# Editing a minibinder against a probable molybdenum cofactor guanylyltransferase

The target is a probable molybdenum cofactor guanylyltransferase from Bacillales, or possibly one domain of that protein.

Target sequence: MNVAGLLLAGGRSSRYGRQKLFEAYHGEPLYHQSIVTMQNAGISSIYIVTNPELAPVFQNHPVIIEEQPHGGPLRALHTAMEKLSTEPFDWLQVLAGDVPYVDAVTVRSVLQTAHKRSDAAIILPTTDGRFQPLHAAYHMRCLPALRELVKKESSMKALYDTVHTHHLPFPADHPAFININRPEDWRQEP

Its site combines the nonpolar side chains of Phe22, Pro52, Leu54, Pro56 and Val57 with charged neighbours, including Arg18, Glu23 and Glu53. The binder is a 63-residue miniprotein that meets this surface with three helices.

Starting sequence: GVTEAEKEEVKERYREVMKEAPKMTPQQLSQELKKVLLAMQRKFGGRLSNADFGIIVMEAAAE

This is the structural model for those sequences.
Amino acid sequence: MNVAGLLLAGGRSSRYGRQKLFEAYHGEPLYHQSIVTMQNAGISSIYIVTNPELAPVFQNHPVIIEEQPHGGPLRALHTAMEKLSTEPFDWLQVLAGDVPYVDAVTVRSVLQTAHKRSDAAIILPTTDGRFQPLHAAYHMRCLPALRELVKKESSMKALYDTVHTHHLPFPADHPAFININRPEDWRQEP
Amino acid sequence: GVTEAEKEEVKERYREVMKEAPKMTPQQLSQELKKVLLAMQRKFGGRLSNADFGIIVMEAAAE
Repeated sequence: MNVAGLLLAGGRSSRYGRQKLFEAYHGEPLYHQSIVTMQNAGISSIYIVTNPELAPVFQNHPVIIEEQPHGGPLRALHTAMEKLSTEPFDWLQVLAGDVPYVDAVTVRSVLQTAHKRSDAAIILPTTDGRFQPLHAAYHMRCLPALRELVKKESSMKALYDTVHTHHLPFPADHPAFININRPEDWRQEP
Repeated sequence: GVTEAEKEEVKERYREVMKEAPKMTPQQLSQELKKVLLAMQRKFGGRLSNADFGIIVMEAAAE
């Protein structure tokens, strides 16, 4: 099973501001936590998916530039999967850049499930009443569905409703799925 | 760090590039903005970090 990591670092997040990706967390920009987490989970090939404005900032990582900048995570995933379809990857592990408490154990659980559920197209973390599409693993067989869905204004939900999606449950308050949307969302012990 | 006047200079350079953006691919646009980043970093003697540039251009984009 060949896995690439995708850091989704595009789009416009309004309540905290765009600079949350560059907020210091343990002496590094916040987005770096997601990269280190994927590395510690055993992913060696990690790509940053972003817009043309932010792409110059990520000089130390391979960058995939969104074909429709600010078009949302579905279009970002489609662009990345098209670009990587010529590489020998089976699965793309996605992480958002604003999840300071994400951990390698959680990512390994997703990847281990992908290995066991090789018939699935998505391993989708769920918490009580919520889906976590920006922490999920996407098999390259999603690509035909993605191509059709990006022709219209489709959501990530449209994707996981269209393809074989395996739901992986986690506790409702699992720290890995905390996004920073406001300064008070930070906790003292990451 | 950079002054408010220096931030505005970065925003002006960004806006100049964006006027030509409809004629560019996303890859070409990113390359032009990289040229702005490097030029501004050279002009400001390293006081403009990569993260500072990202923050400034995203502020300009939101305006």

All structures and effects on binding described here are computed predictions, not laboratory measurements. Each design is made from, and compared with, the best one so far, called the parent sequence.

## Ile55Lys and Ala62Asp

Ile55Lys and Ala62Asp, both in helix 3, are together predicted to boost binding. Lysine keeps isoleucine's contact with target Phe22, probably through its hydrocarbon stem. Where Ala62 only grazes target Arg12, aspartate forms a salt bridge with target Arg18. Elsewhere, binder Tyr14 gains a hydrogen bond to target Glu53, and binder Met58 reaches target Phe22. Neither edit can be credited alone, and both are carried forward.

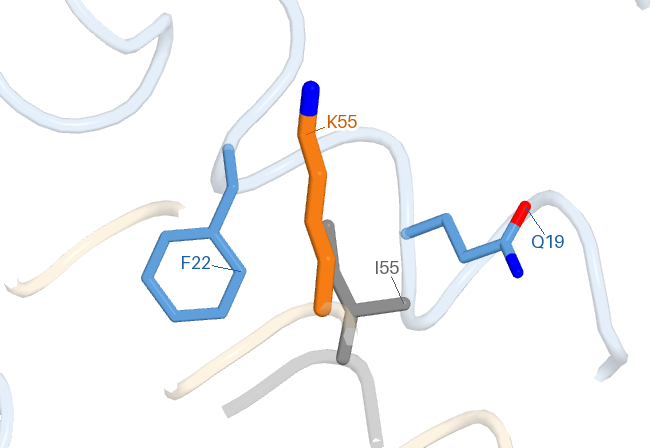
Ile55Lys, with the old side chain in gray, the new one in orange, and target Gln19 and Phe22 in blue. Throughout, dashed lines are the polar contacts of just the one model drawn; the text follows the consensus of the predictions, so the two can differ.

## Asn50Phe

Asn50Phe, in helix 3, is expected to hurt. Asparagine rests against target Val57 and hydrogen-bonds to its backbone. Phenylalanine touches target Val57 and Gln59 but cannot make that bond, a loss that may outweigh a new salt bridge between binder Asp62 and target Arg15. The parent sequence stands.

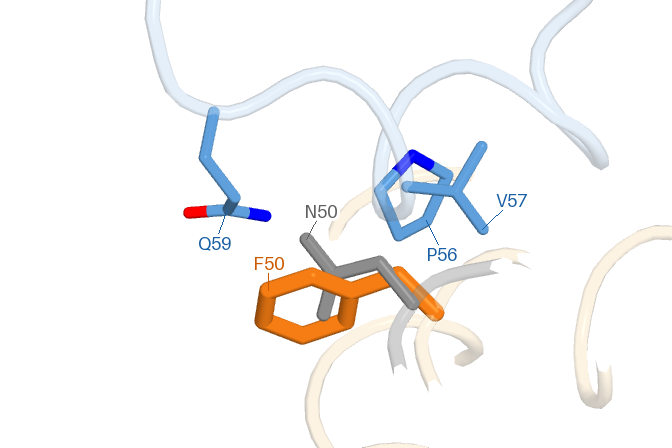
Asn50Phe beside target Pro56, Val57 and Gln59.

## Tyr14Thr and Asn50Phe

With Tyr14Thr in helix 1 and Asn50Phe, predicted binding is greatly reduced, and neither is kept. The binder cannot be placed reliably, so its new contacts are unknown. Since Asn50Phe alone costs less, threonine appears to add damage, perhaps being too short to reach target Glu53 as tyrosine does.

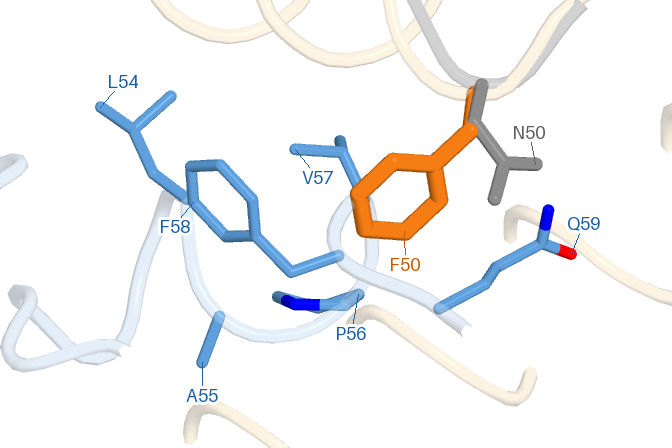
Asn50Phe laid onto the parent's pose, near target residues Leu54 to Gln59.

## Leu38Asp

Leu38Asp, in helix 2, leaves predicted binding essentially unchanged. Leucine has no lasting contact with the target, and aspartate only brushes target Gln59, suggesting a position too peripheral for the charge to matter. The edit is not adopted.

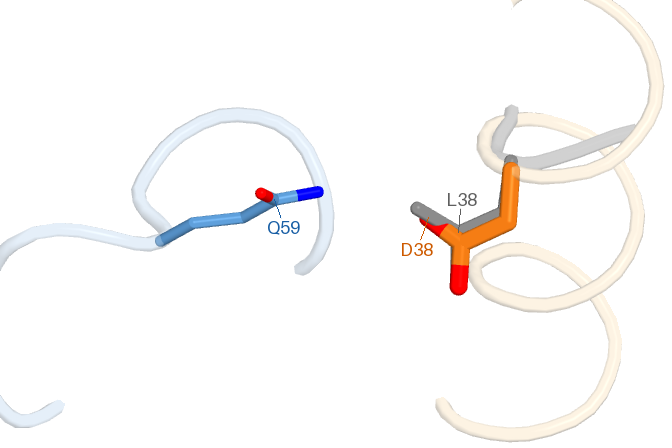
Leu38Asp near target Gln59.

## Asn50Trp and Ala51Trp

Asn50Trp and Ala51Trp are predicted to diminish binding sharply. In the parent sequence, these helix 3 neighbours lie against target Val57 and Phe22, respectively. No dependable arrangement emerges for the variant, but two indole rings plausibly crowd this close approach while disrupting asparagine's hydrogen bond. Both are discarded.

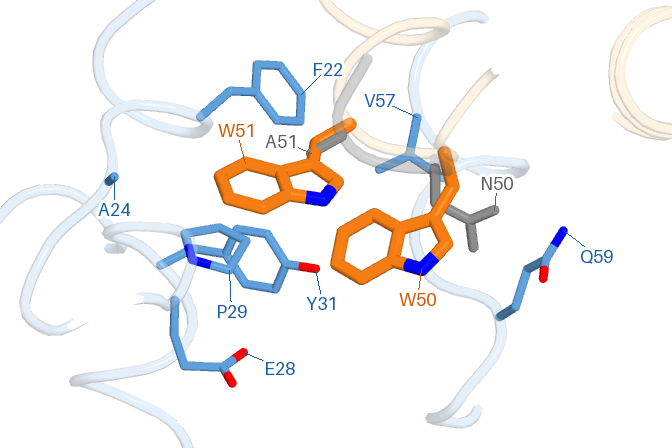
Asn50Trp and Ala51Trp among target residues including Phe22, Pro29, Val57 and Gln59.

## Ser30Pro and Asn50Asp

Ser30Pro with Asn50Asp is expected to hurt badly. Proline keeps serine's contact with target Pro52 and adds target Pro56, but may strain helix 2. Aspartate stays against target Val57, yet hydrogen-bonds to target Gln59 instead of the Val57 backbone. Binder Met58 also loses target Phe22. Either edit could be responsible, and the parent sequence is retained.

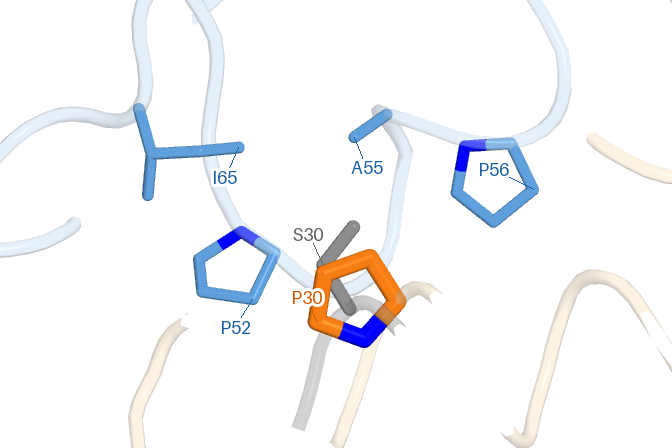
Ser30Pro beside target Pro52, Ala55, Pro56 and Ile65.

## Leu33Ile and Leu37Pro

Predicted binding is much reduced by Leu33Ile and Leu37Pro, so both are dropped. The original helix 2 leucines cover target Glu53 and Pro56, respectively, whereas the variant has no trustworthy placement. Proline interrupts helical hydrogen bonding and isoleucine branches close to the backbone, so either might spoil the fit.

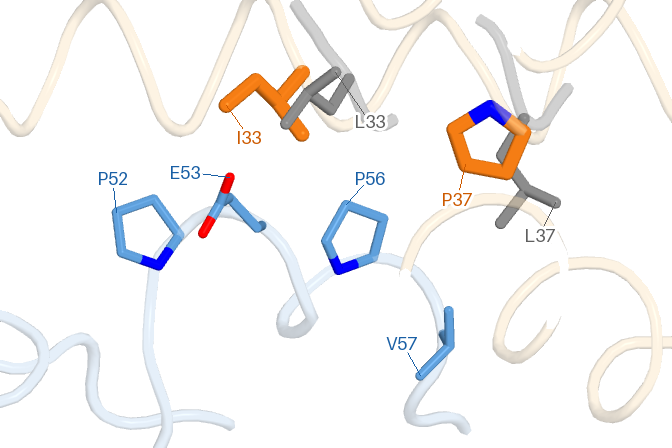
Leu33Ile and Leu37Pro laid onto the parent's pose, with target Pro52, Glu53, Pro56 and Val57.

## Pro26Gln and Leu37Arg

Pro26Gln and Leu37Arg, also in helix 2, are predicted to diminish binding severely. In the parent sequence, Pro26 skims target Pro52 and Ile65 to Glu67, while Leu37 sits on target Pro56. The variant's position is uncertain, though a charged arginine may suit that nonpolar ring poorly. Neither edit is kept.

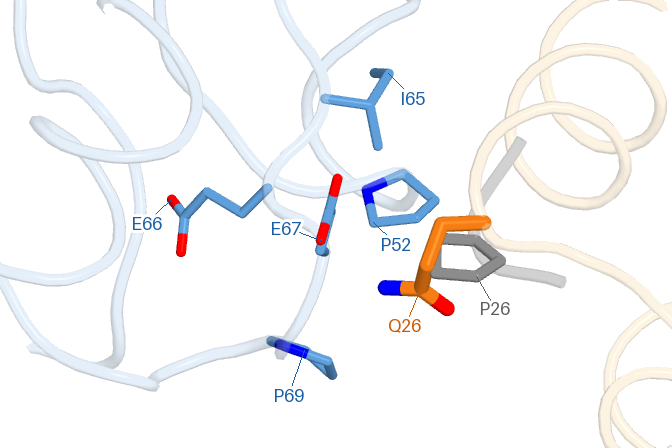
Pro26Gln near target Pro52, Ile65, Glu66, Glu67 and Pro69.

## Asn50Leu and Asp62Glu

After Asn50Leu and Asp62Glu, predicted binding is about the same. Leucine gives up the backbone hydrogen bond and lies against target Val57 and Gln59. Glutamate merely grazes target Arg12, and both it and binder Met58 lose target Arg18. New packing, including binder Val57 against target Glu53, may compensate, but the contacts do not fully explain the tie. The parent sequence stays.

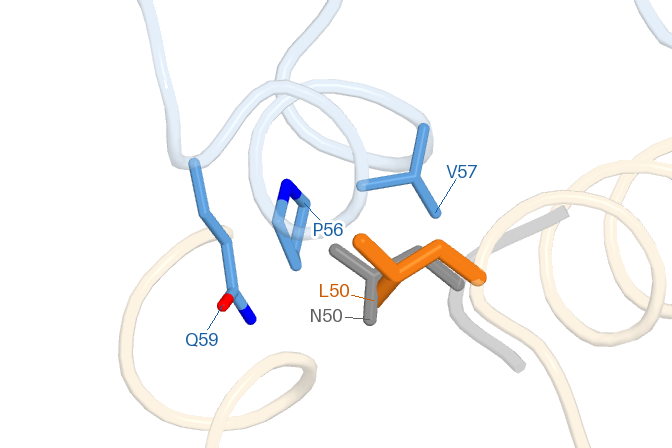
Asn50Leu beside target Pro56, Val57 and Gln59.

## Gly54His and Lys55Leu

Gly54His and Lys55Leu, in helix 3, are expected to hurt greatly and are set aside. Binder Gly54 lightly touches target Phe22, Leu54 and Val57, while binder Lys55 leans on that same phenylalanine. Histidine may not fit where glycine does, although no reliable complex is available to confirm this.

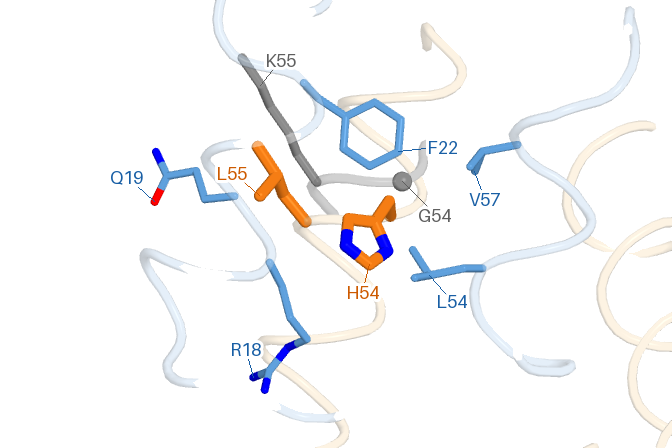
Gly54His and Lys55Leu facing target Arg18, Gln19, Phe22, Leu54 and Val57.

## Lys34Ile and Met58Ile

Lys34Ile in helix 2 and Met58Ile in helix 3 reduce predicted binding. Both positions keep their target partners: Pro56 for the first, and Arg18, Phe22 and Leu54 for the second. Binder Ser30 and Phe53 gain packing, while binder Ala51 loses target Phe22. These shifts offer no clear explanation, and the edits are dropped.

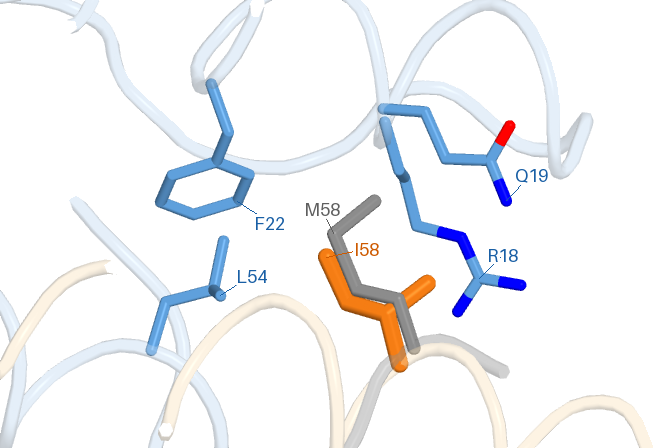
Met58Ile beside target Arg18, Gln19, Phe22 and Leu54.

## Thr25Ser

Thr25Ser is expected to make little difference. Neither side chain at this loop position steadily touches the target. A salt bridge appears between binder Lys55 and target Glu23 without evident benefit, and the parent sequence remains.

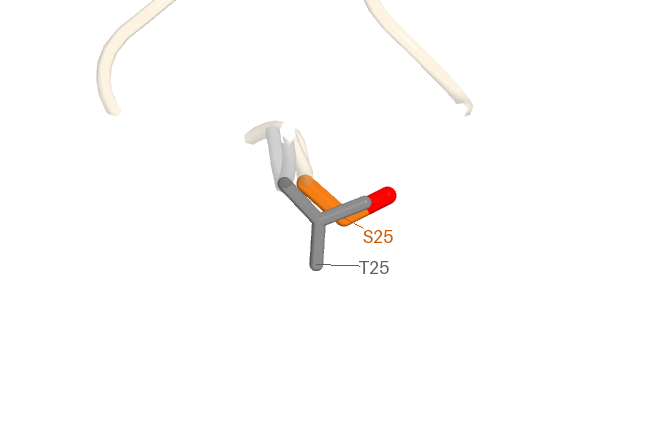
Thr25Ser, with no target residue close enough to draw.

## Gln28Glu and Val57Ile

Predicted binding is improved by Gln28Glu and Val57Ile. Position 28, in helix 2, has no steady target contact before or after. In helix 3, valine scarcely reaches target Glu53, whereas isoleucine, one carbon larger, fits against target Glu53 and Leu54. Binder Met18 also meets target Glu53, and binder Lys55 pairs with target Glu23. Fuller packing is a plausible cause, though the edits are not tested separately. Both enter the parent sequence.

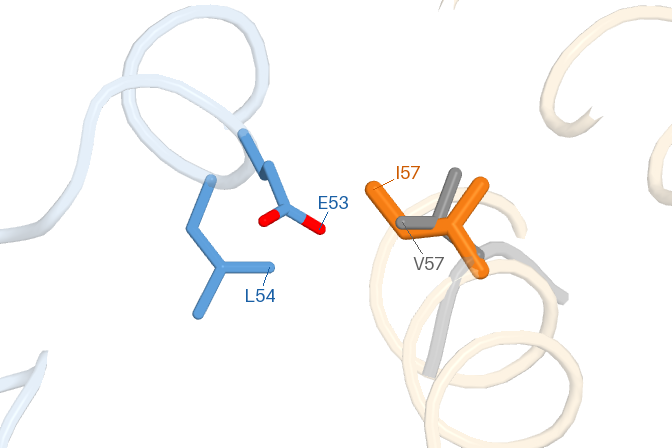
Val57Ile beside target Glu53 and Leu54.

## Pro26Ile

Pro26Ile is predicted to diminish binding steeply and is not retained. Isoleucine preserves proline's contact with target Pro52 and adds target Ile65, but binder Tyr14 loses its packing against target Glu53. Proline often suits the start of a helix, so its value may lie in shaping helix 2.

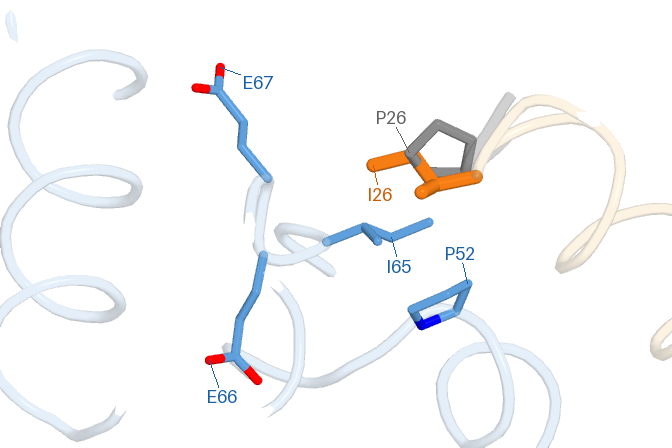
Pro26Ile near target Pro52, Ile65, Glu66 and Glu67.

## Phe53Val and Lys55Tyr

Phe53Val and Lys55Tyr, in helix 3, are expected to hurt severely. Valine engages target Val57 more fully than phenylalanine does, but tyrosine only skims target Phe22 and Glu23, where lysine provides packing and a salt bridge. Despite some new contacts elsewhere, binder Ile57 leaves target Glu53 and Leu54, and binder Asp62 loses its bridge to target Arg18, suggesting a shifted helix. Both edits are rejected.

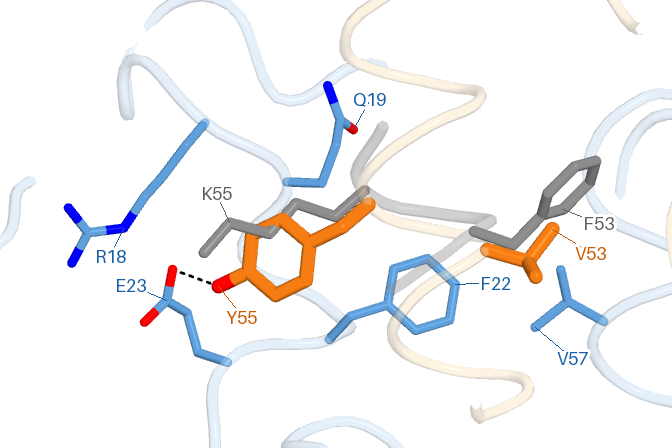
Phe53Val and Lys55Tyr with target Arg18, Gln19, Phe22, Glu23 and Val57.

## Tyr14Arg

Tyr14Arg, in helix 1, is predicted to boost binding and is kept. Tyrosine's hydrogen bond and packing with target Glu53 give way to a salt bridge. Binder Met58 trades target Arg18 for Gln19, binder Pro26 leaves target Pro52, and binder Lys55 loses its bridge to target Glu23. A long cationic side chain opposite Glu53 apparently outweighs these losses.

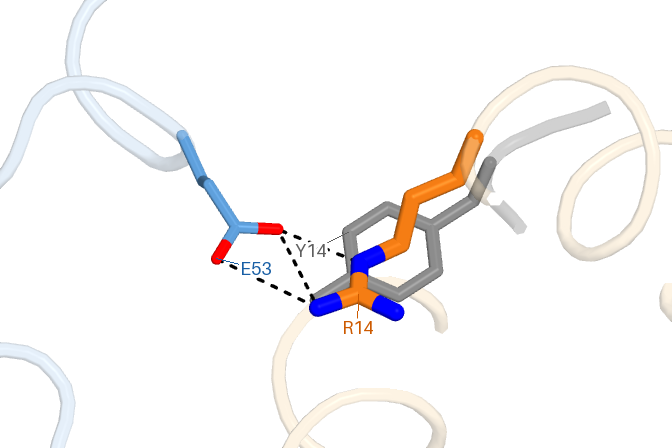
Tyr14Arg beside target Glu53.

## The resulting binder

The best design carries Tyr14Arg, Gln28Glu, Ile55Lys, Val57Ile and Ala62Asp. Its predicted binding is greatly improved over the start, and its interface is modelled with confidence.

Final sequence: GVTEAEKEEVKERRREVMKEAPKMTPQELSQELKKVLLAMQRKFGGRLSNADFGKIIMEAADE

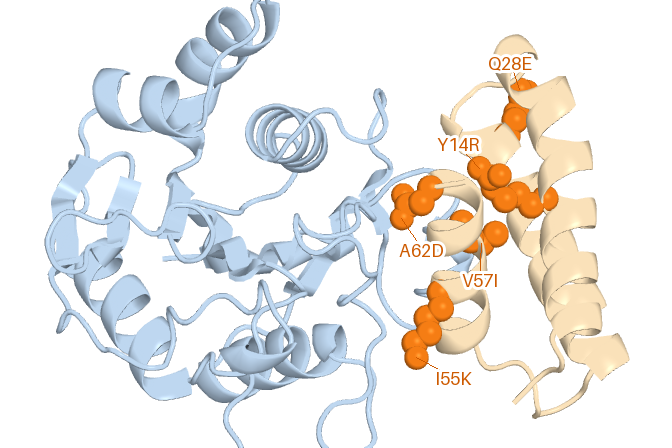
The whole final complex, with the target pale blue, the binder pale orange, and side chains that differ from the start as orange spheres.

## What this target wants

Around target Glu53, the predictions favor a binder with arginine at position 14 and nonpolar support from Met18, Leu33 and Ile57. They favor an intact helix 2, with Leu29 and Ser30 on target Pro52, and Lys34 and Leu37 on target Pro56.

On helix 3, small Ala51 and long, flexible Lys55 and Met58 cover target Phe22. Binder Asn50 bonds to the backbone of target Val57, although leucine is tolerated there alongside Asp62Glu. Binder Asp62 arrives in a favorable pair, but its salt bridge is not among the final steady contacts.

The predictions disfavor aromatic residues at binder position 50, threonine at 14 and replacement of Pro26. On the weaker evidence of paired edits, they also argue against new prolines in helix 2, arginine at 37, bulk at 51 or 54, and leucine or tyrosine at 55.